# Mutating a minibinder against a Mug135-like protein from Mycena

The starting design is a 65-residue, three-helix minibinder that lies along a mostly helical stretch of its target, a Mug135-like C-terminal domain-containing protein from Mycena. All structures and binding effects described here are computed, not measured.

Target sequence: MSQVPPPWFQAWDQNSFQPLVAKVDTLAARMENGHRATGHQFPFAIVPFRDGSDPTAAPHALPALHTTDDIRQLTEAQSTQYCTNYGIVQQGDLVNRRRLIARHIGYARAL

Starting design: MDEIKEFKEEIEKLIKKLKKYEKSKNPDAEKLLKILYFYLYALEEFEKNPDFSEEDFFKFFPFAD

Folding the sequences together gives this model.
Amino acid sequence: MSQVPPPWFQAWDQNSFQPLVAKVDTLAARMENGHRATGHQFPFAIVPFRDGSDPTAAPHALPALHTTDDIRQLTEAQSTQYCTNYGIVQQGDLVNRRRLIARHIGYARAL
Amino acid sequence: MDEIKEFKEEIEKLIKKLKKYEKSKNPDAEKLLKILYFYLYALEEFEKNPDFSEEDFFKFFPFAD
Repeated sequence: MSQVPPPWFQAWDQNSFQPLVAKVDTLAARMENGHRATGHQFPFAIVPFRDGSDPTAAPHALPALHTTDDIRQLTEAQSTQYCTNYGIVQQGDLVNRRRLIARHIGYARAL
Repeated sequence: MDEIKEFKEEIEKLIKKLKKYEKSKNPDAEKLLKILYFYLYALEEFEKNPDFSEEDFFKFFPFAD
């Protein structure tokens, strides 16, 4: 009888708890990345998108951002997709988009 | 009620993740920790009282601004 959670727990899980999990995982990854310098010695953790999805998995299939060199190699299309899914207001050129993405994932210095 | 225990365990793991940053006084971490502690408390109260309603559960949620 009580092996299935009440229906409102499923709504809470989907609408409140899973977004909270995504926010916690994002903040933790960003804070960790701020201590990893350029990511070459200890790779940046993947920072999930706002919906909790993995940028490197389908359907996104974006290149992983493990080092500052990975960020510098983002193309126009890839940087746009990263900004859109991270909710970064896209201003300026490709160089500026890369800088904003780096800041979002927790890189503590100027790209 | 194995699913409630699983939720509690997941919340405790999330709290542990964020407590690493407690000394930094990061306002985002503090807000999330507050919400996580409220959810943990609310789940514990739900376990004690099977008649604990959806309305009772949401009493413990911080209001969004």

The binder's first helix runs from target P5 past F17 and V24, with binder K17 and K20 forming salt bridges to target D25 and E32. The second helix returns along target L27, L20, W12 and F9, and the third covers target W8 and W12. Each candidate below mutates the best design so far, which at first is the starting design.

## I11Y/I35L

Binder I11, in the first helix, rests on target F17, and I35, in the second, on target L20. For this binder, I11Y/I35L is predicted to hinder binding.

Y11 keeps its contact and adds a hydrogen bond to target D13, but L35 only grazes target L20, and binder F7 leaves target W12. The new bond probably does not repay the lost packing.

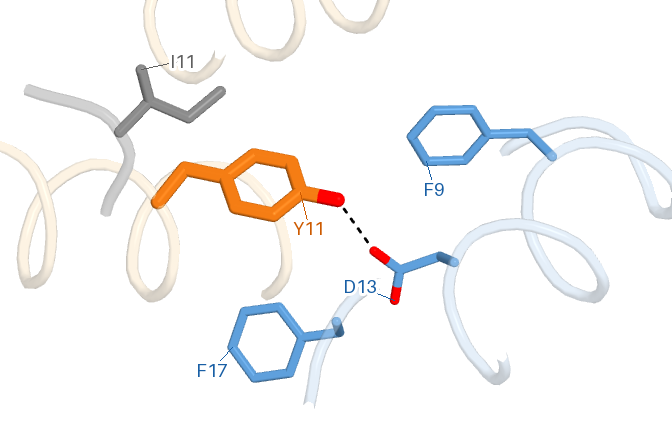
I11Y beside target F9, D13 and F17, with the old side chain gray, the new one orange and target residues blue. Throughout, dashed lines are the polar contacts of just the one model drawn; the text goes by what most predictions agree on, which may be fewer bonds.

## L32W/Y39H

In the second helix, L32 meets target K23 and V24, while Y39 spans target W12, F17 and L20. For the L32W/Y39H variant, the predicted strength of binding shrinks.

W32 trades target V24 for L20 and L27. Neither the smaller H39 nor binder L14 now reaches target F17, and poorer cover of that hydrophobic ring may be the cost.

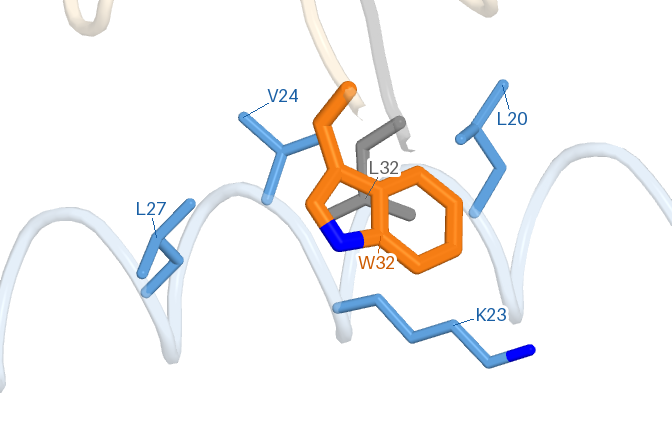
L32W with target L20, K23, V24 and L27.

## L18R/L32N

First-helix L18 and second-helix L32 share target V24, and L32 also touches target K23. Modelled binding after L18R/L32N is worse than that of the best design so far.

R18 forms a salt bridge with target D25 and a hydrogen bond to the backbone of target V21, while N32 meets target L20 and V24. However, the pose shifts and the first helix loses contacts with target P5, F9 and W12. Polar side chains may suit this nonpolar patch poorly.

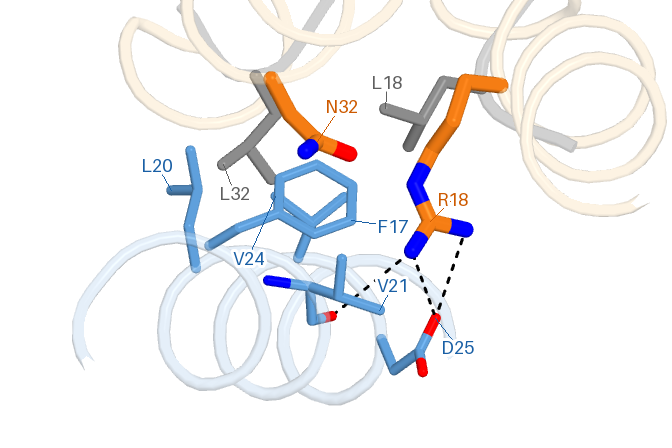
L18R/L32N with target F17, L20, V21, V24 and D25, the old binder overlaid on the new pose.

## F52W/E54L

Loop residue F52 brushes target W8, and third-helix E54 lies against it. Bearing F52W/E54L, the binder is expected to bind the target less strongly.

L54 holds the contact, but W52 finds no lasting partner. Although binder E55 and F63 gain contacts, F57 leaves target W8 and W12, which suggests an unfavorable rearrangement around these tryptophans.

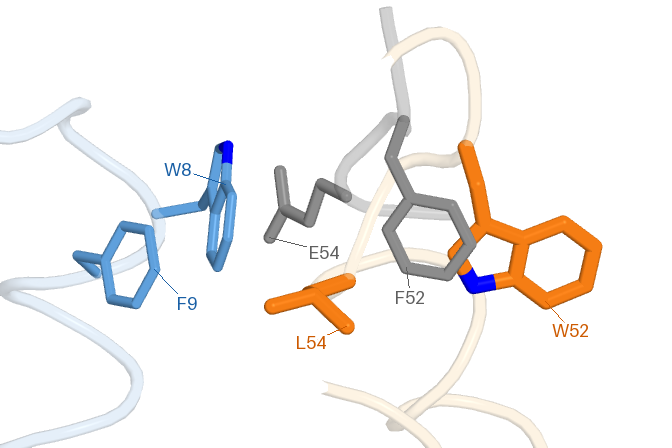
F52W/E54L with target W8 and F9.

## Y39F/F46Y

Binder Y39 touches target W12, F17 and L20, and F46, farther along the second helix, sits among target P6, W8 and F9. Relative to the best design so far, Y39F/F46Y makes a poorer predicted binder.

F39 retains the same partners, whereas Y46 keeps only target P6. The added hydroxyl may fit badly beside the target's aromatic rings, though neither mutation is tested alone.

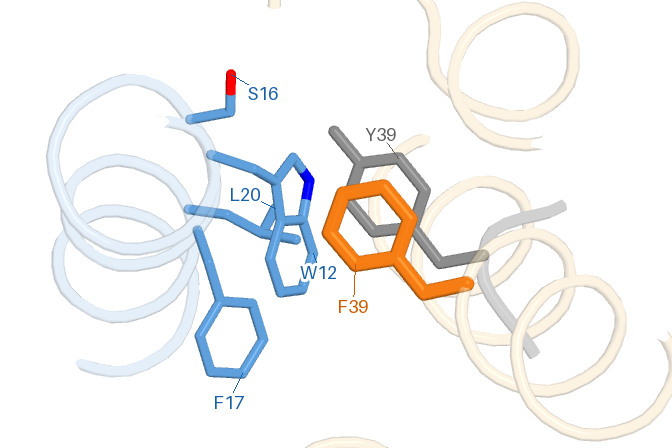
Y39F with target W12, S16, F17 and L20.

## F57I/F61W

Third-helix F57 covers target W8 and W12, while loop residue F61 has no stable contact. F57I/F61W hinders this binder's computed binding.

I57 reaches only target W8, W61 adds no contact, and binder I4 loses target F9. A compact, branched side chain seems unable to replace the ring here.

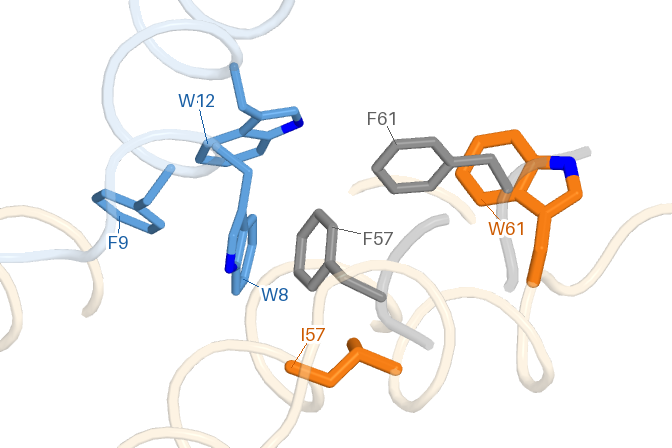
F57I/F61W with target W8, F9 and W12.

## L14I/F57T

First-helix L14 nestles among target F17, V21 and V24, and F57 meets target W8 and W12. For L14I/F57T, predicted binding strength falls sharply.

The binder cannot be placed reliably, so there are no contacts to interpret. Both new residues branch close to the backbone, which could unsettle their helices.

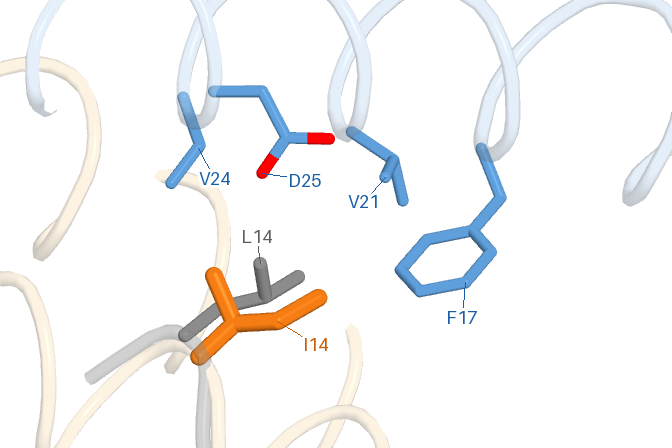
L14I with target F17, V21, V24 and D25.

## I4V/L18F/E54P

In the first helix, I4 touches target F9 and L18 touches target V24; in the third, E54 touches target W8. Binding after I4V/L18F/E54P is predicted to be far worse than that of the best design so far.

No dependable arrangement emerges. Proline can disturb a helix and phenylalanine may crowd a site shaped for leucine, but no contacts are available to support either idea.

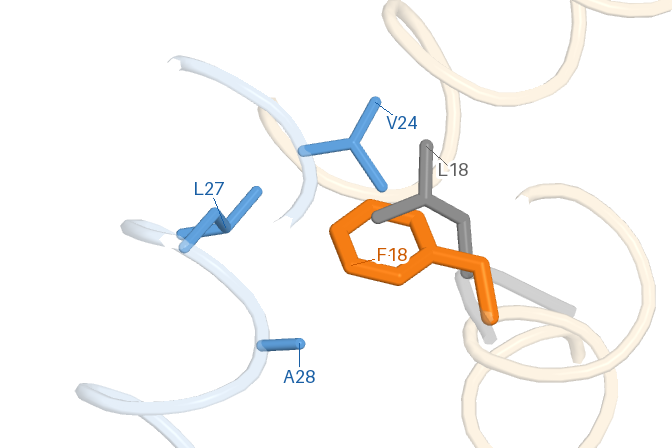
L18F with target V24, L27 and A28.

## L36Y/F58L

Second-helix L36 leans on target L20, and third-helix F58 on target W12. Carrying L36Y/F58L, the binder is modelled to bind much less strongly.

Its position on the target is uncertain. Excess bulk at binder position 36 and a missing ring at 58 are both possible causes.

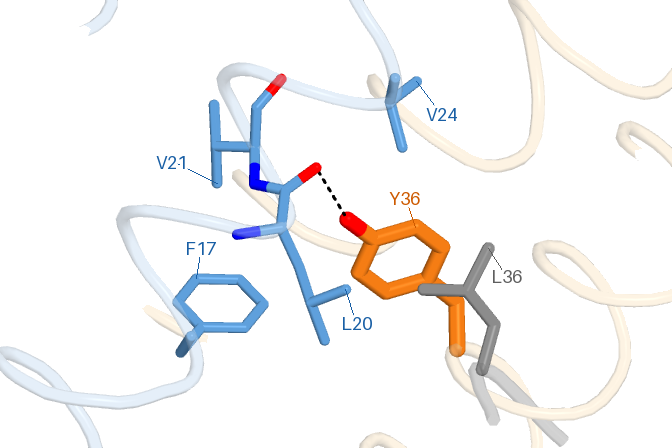
L36Y with target F17, L20, V21 and V24.

## F7R/E10K

In the first helix, F7 contacts target W12, D13 and F17, and E10 contacts target F17. Relative to the best design so far, F7R/E10K makes a better predicted binder, and both mutations are carried forward.

R7 keeps the old partners, adds target F9 and forms a salt bridge with target D13. K10 lies along target F17 and V21. These long side chains plausibly offer nonpolar packing while bringing positive charge near the aspartate, though their contributions cannot be separated.

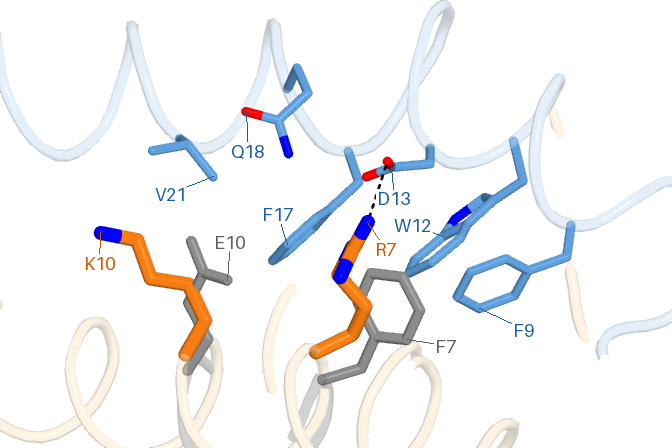
F7R/E10K with target F9, W12, D13, F17, Q18 and V21.

## L14V/Y39F/L43H

Binder L14 meets target F17, V21 and V24, Y39 meets target W12, F17 and L20, and second-helix L43 now skims target F9 and W12. For this binder, L14V/Y39F/L43H is predicted to hinder binding severely.

F39 adds target S16, and H43 settles against target F9 and W12. However, the shorter V14 loses target V21, and binder E3, I4 and R7 also shed contacts. A looser first helix may outweigh the gains.

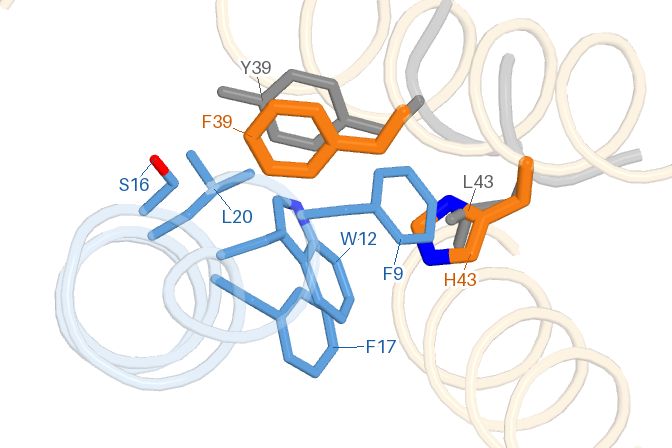
Y39F/L43H with target F9, W12, S16, F17 and L20.

## R7Q/I11A/F57L

Binder R7 pairs with target D13 amid target F9, W12 and F17. I11 touches target F17, and F57 now touches target W8. For R7Q/I11A/F57L, computed binding strength shrinks greatly.

Q7 exchanges the salt bridge for a hydrogen bond and loses target W12. A11 still meets target F17, and L57 reaches target W8 and W12. The lost charge and alanine's smaller surface are both likely contributors.

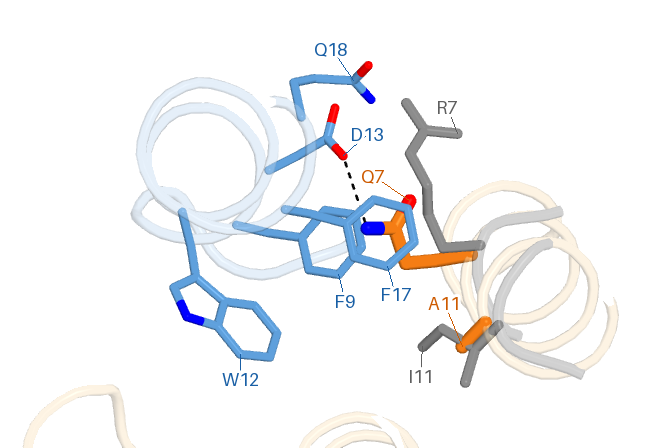
R7Q/I11A with target F9, W12, D13, F17 and Q18.

## I11Y/P50V/F57Y

Binder I11 rests on target F17 and F57 on target W8, while loop residue P50 has no regular partner. Expected binding after I11Y/P50V/F57Y is far worse than that of the best design so far.

Y11 stays on target F17, but neither V50 nor Y57 holds a contact, and binder Y39 leaves target F17. Both candidates containing I11Y lose packing elsewhere, hinting that tyrosine is too bulky there.

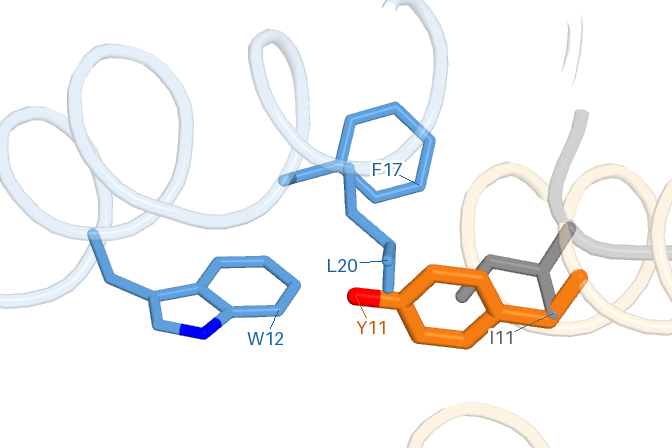
I11Y with target W12, F17 and L20.

## A29V/Y39V/F63R

In the second helix, A29 just reaches target L27, and Y39 covers target W12, F17 and L20. Loop residue F63 makes no lasting contact. Bearing A29V/Y39V/F63R, the binder has about the same predicted binding strength, and the mutations are not kept.

V29 now presses on target L27, V39 loses target L20, and R63 stays free. Binder R7 also loses some packing, so gains and losses may cancel.

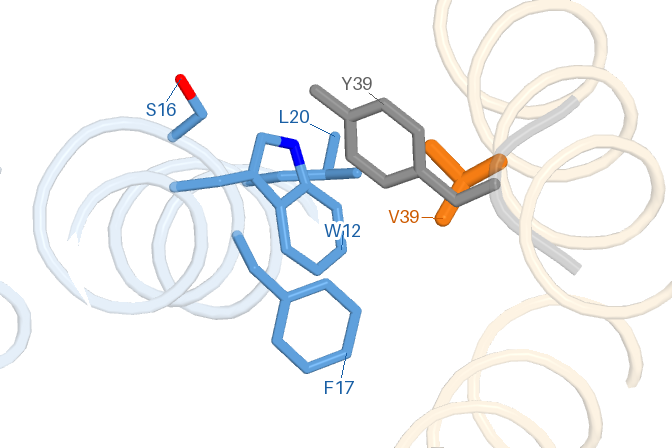
Y39V with target W12, S16, F17 and L20.

## L14K/L36K/F58L

Binder L14 faces target F17, V21 and V24, L36 faces target L20, and F58 now grazes target W8. Relative to the best design so far, L14K/L36K/F58L makes a far poorer predicted binder.

No trustworthy pose results. The likely problem is that the lysines would have to bury their charges against a hydrophobic stripe.

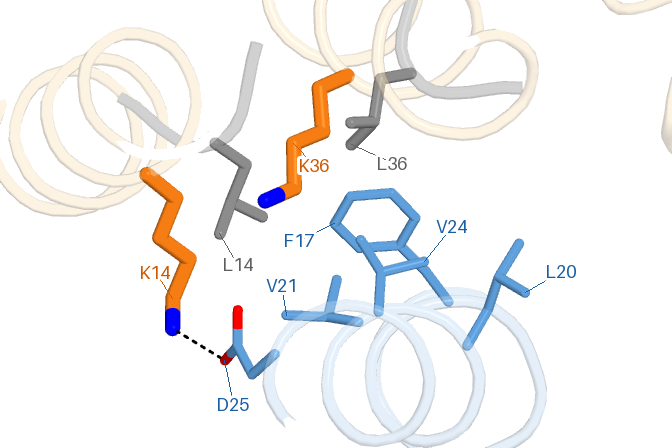
L14K/L36K with target F17, L20, V21, V24 and D25.

## N26G/F46H/E47N

Loop residue N26 touches target M31. In the second helix, F46 meets target P6 and W8, and E47 brushes target Q3. N26G/F46H/E47N hinders modelled binding.

H46 keeps the same partners and N47 engages target Q3, but G26 gives up target M31. That loss, a floppier loop or histidine's polarity could each contribute.

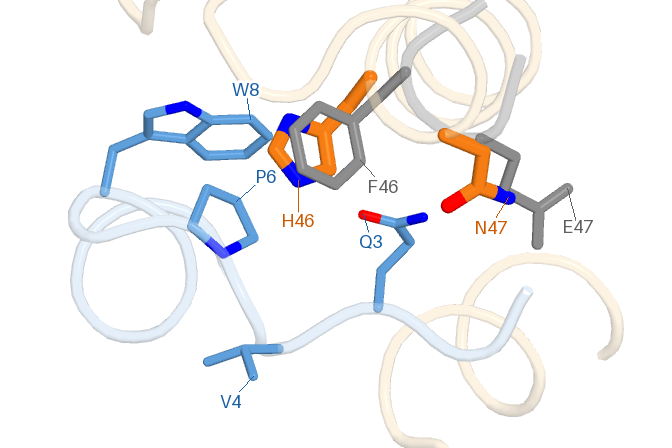
F46H/E47N with target Q3, V4, P6 and W8.

## Y21F/A29V/F46L

First-helix Y21 lies on target A28 and M31 and hydrogen-bonds to target E32. A29 skims target L27, and F46 meets target P6 and W8. For Y21F/A29V/F46L, the predicted strength of binding grows, and all three mutations are carried forward.

F21 loses the hydrogen bond but lies against target A28, M31 and E32. V29 reaches target L27 and M31, and L46 adds target F9, although binder L14 and Y39 leave target F17. A better nonpolar fit at both ends of the interface is a plausible reason, but no single mutation can be credited.

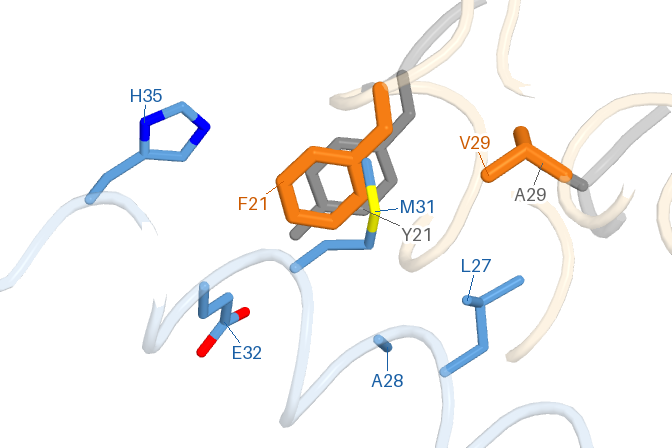
Y21F/A29V with target L27, A28, M31, E32 and H35.

## D2K/E30A

Near the binder's N-terminus, D2 lightly touches target Q3, while second-helix E30 has no stable contact. Predicted binding after D2K/E30A is on par with that of the best design so far, so neither mutation is kept.

Neither K2 nor A30 engages the target, which probably explains why changing their charge matters little.

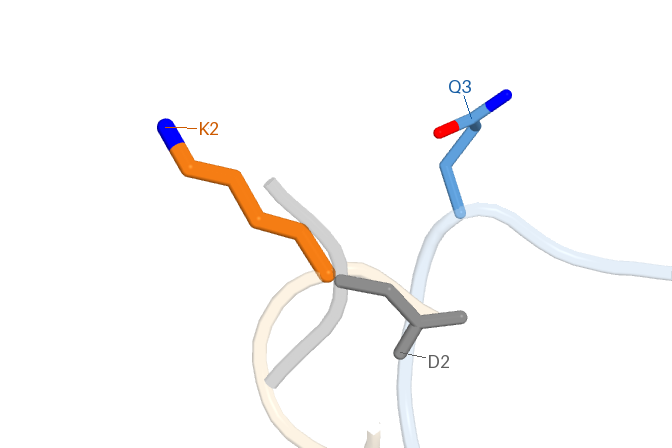
D2K with target Q3.

## The final design

The best design overall carries F7R/E10K/Y21F/A29V/F46L. It is predicted to bind far better than the starting design, and its interface is modelled with confidence.

Final sequence: MDEIKERKEKIEKLIKKLKKFEKSKNPDVEKLLKILYFYLYALEELEKNPDFSEEDFFKFFPFAD

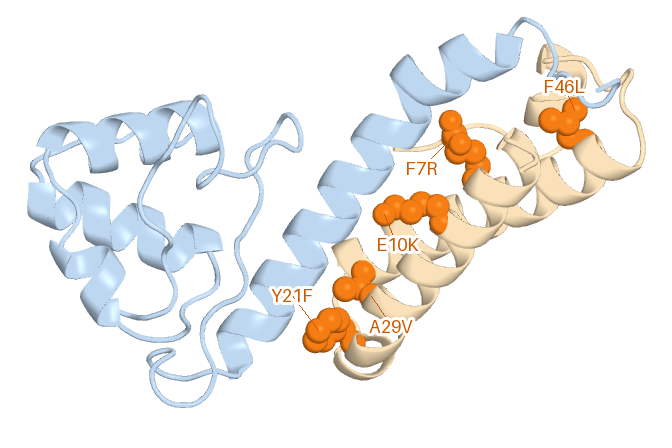
The final complex, with the target pale blue, the binder pale orange and the mutated side chains as orange spheres.

## What this target wants from a binder

The predictions favor nonpolar cover along the target's hydrophobic stripe. Binder I11, L14, L18, L32, I35, L36 and Y39 carry the middle, over target W12, F17, L20, V21 and V24. At one end, binder L46, F57 and F58 cover target P6, W8, F9 and W12; at the other, binder F21 and V29 cover target L27, A28 and M31.

They also favor long, positive side chains along the first helix: binder R7, K17 and K20 pair with target D13, D25 and E32, while K10 lies over target F17 and V21.

Because the mutations come in groups, warnings about single positions are tentative. The predictions disfavor candidates that replace the central leucines at binder positions 14, 18, 32 and 36, whether with polar, bulkier or differently branched residues. The same holds for those that replace F57, put tyrosine at 11 or put a polar ring at 46. Above all, they argue against gaining a polar contact at the expense of the surrounding nonpolar packing.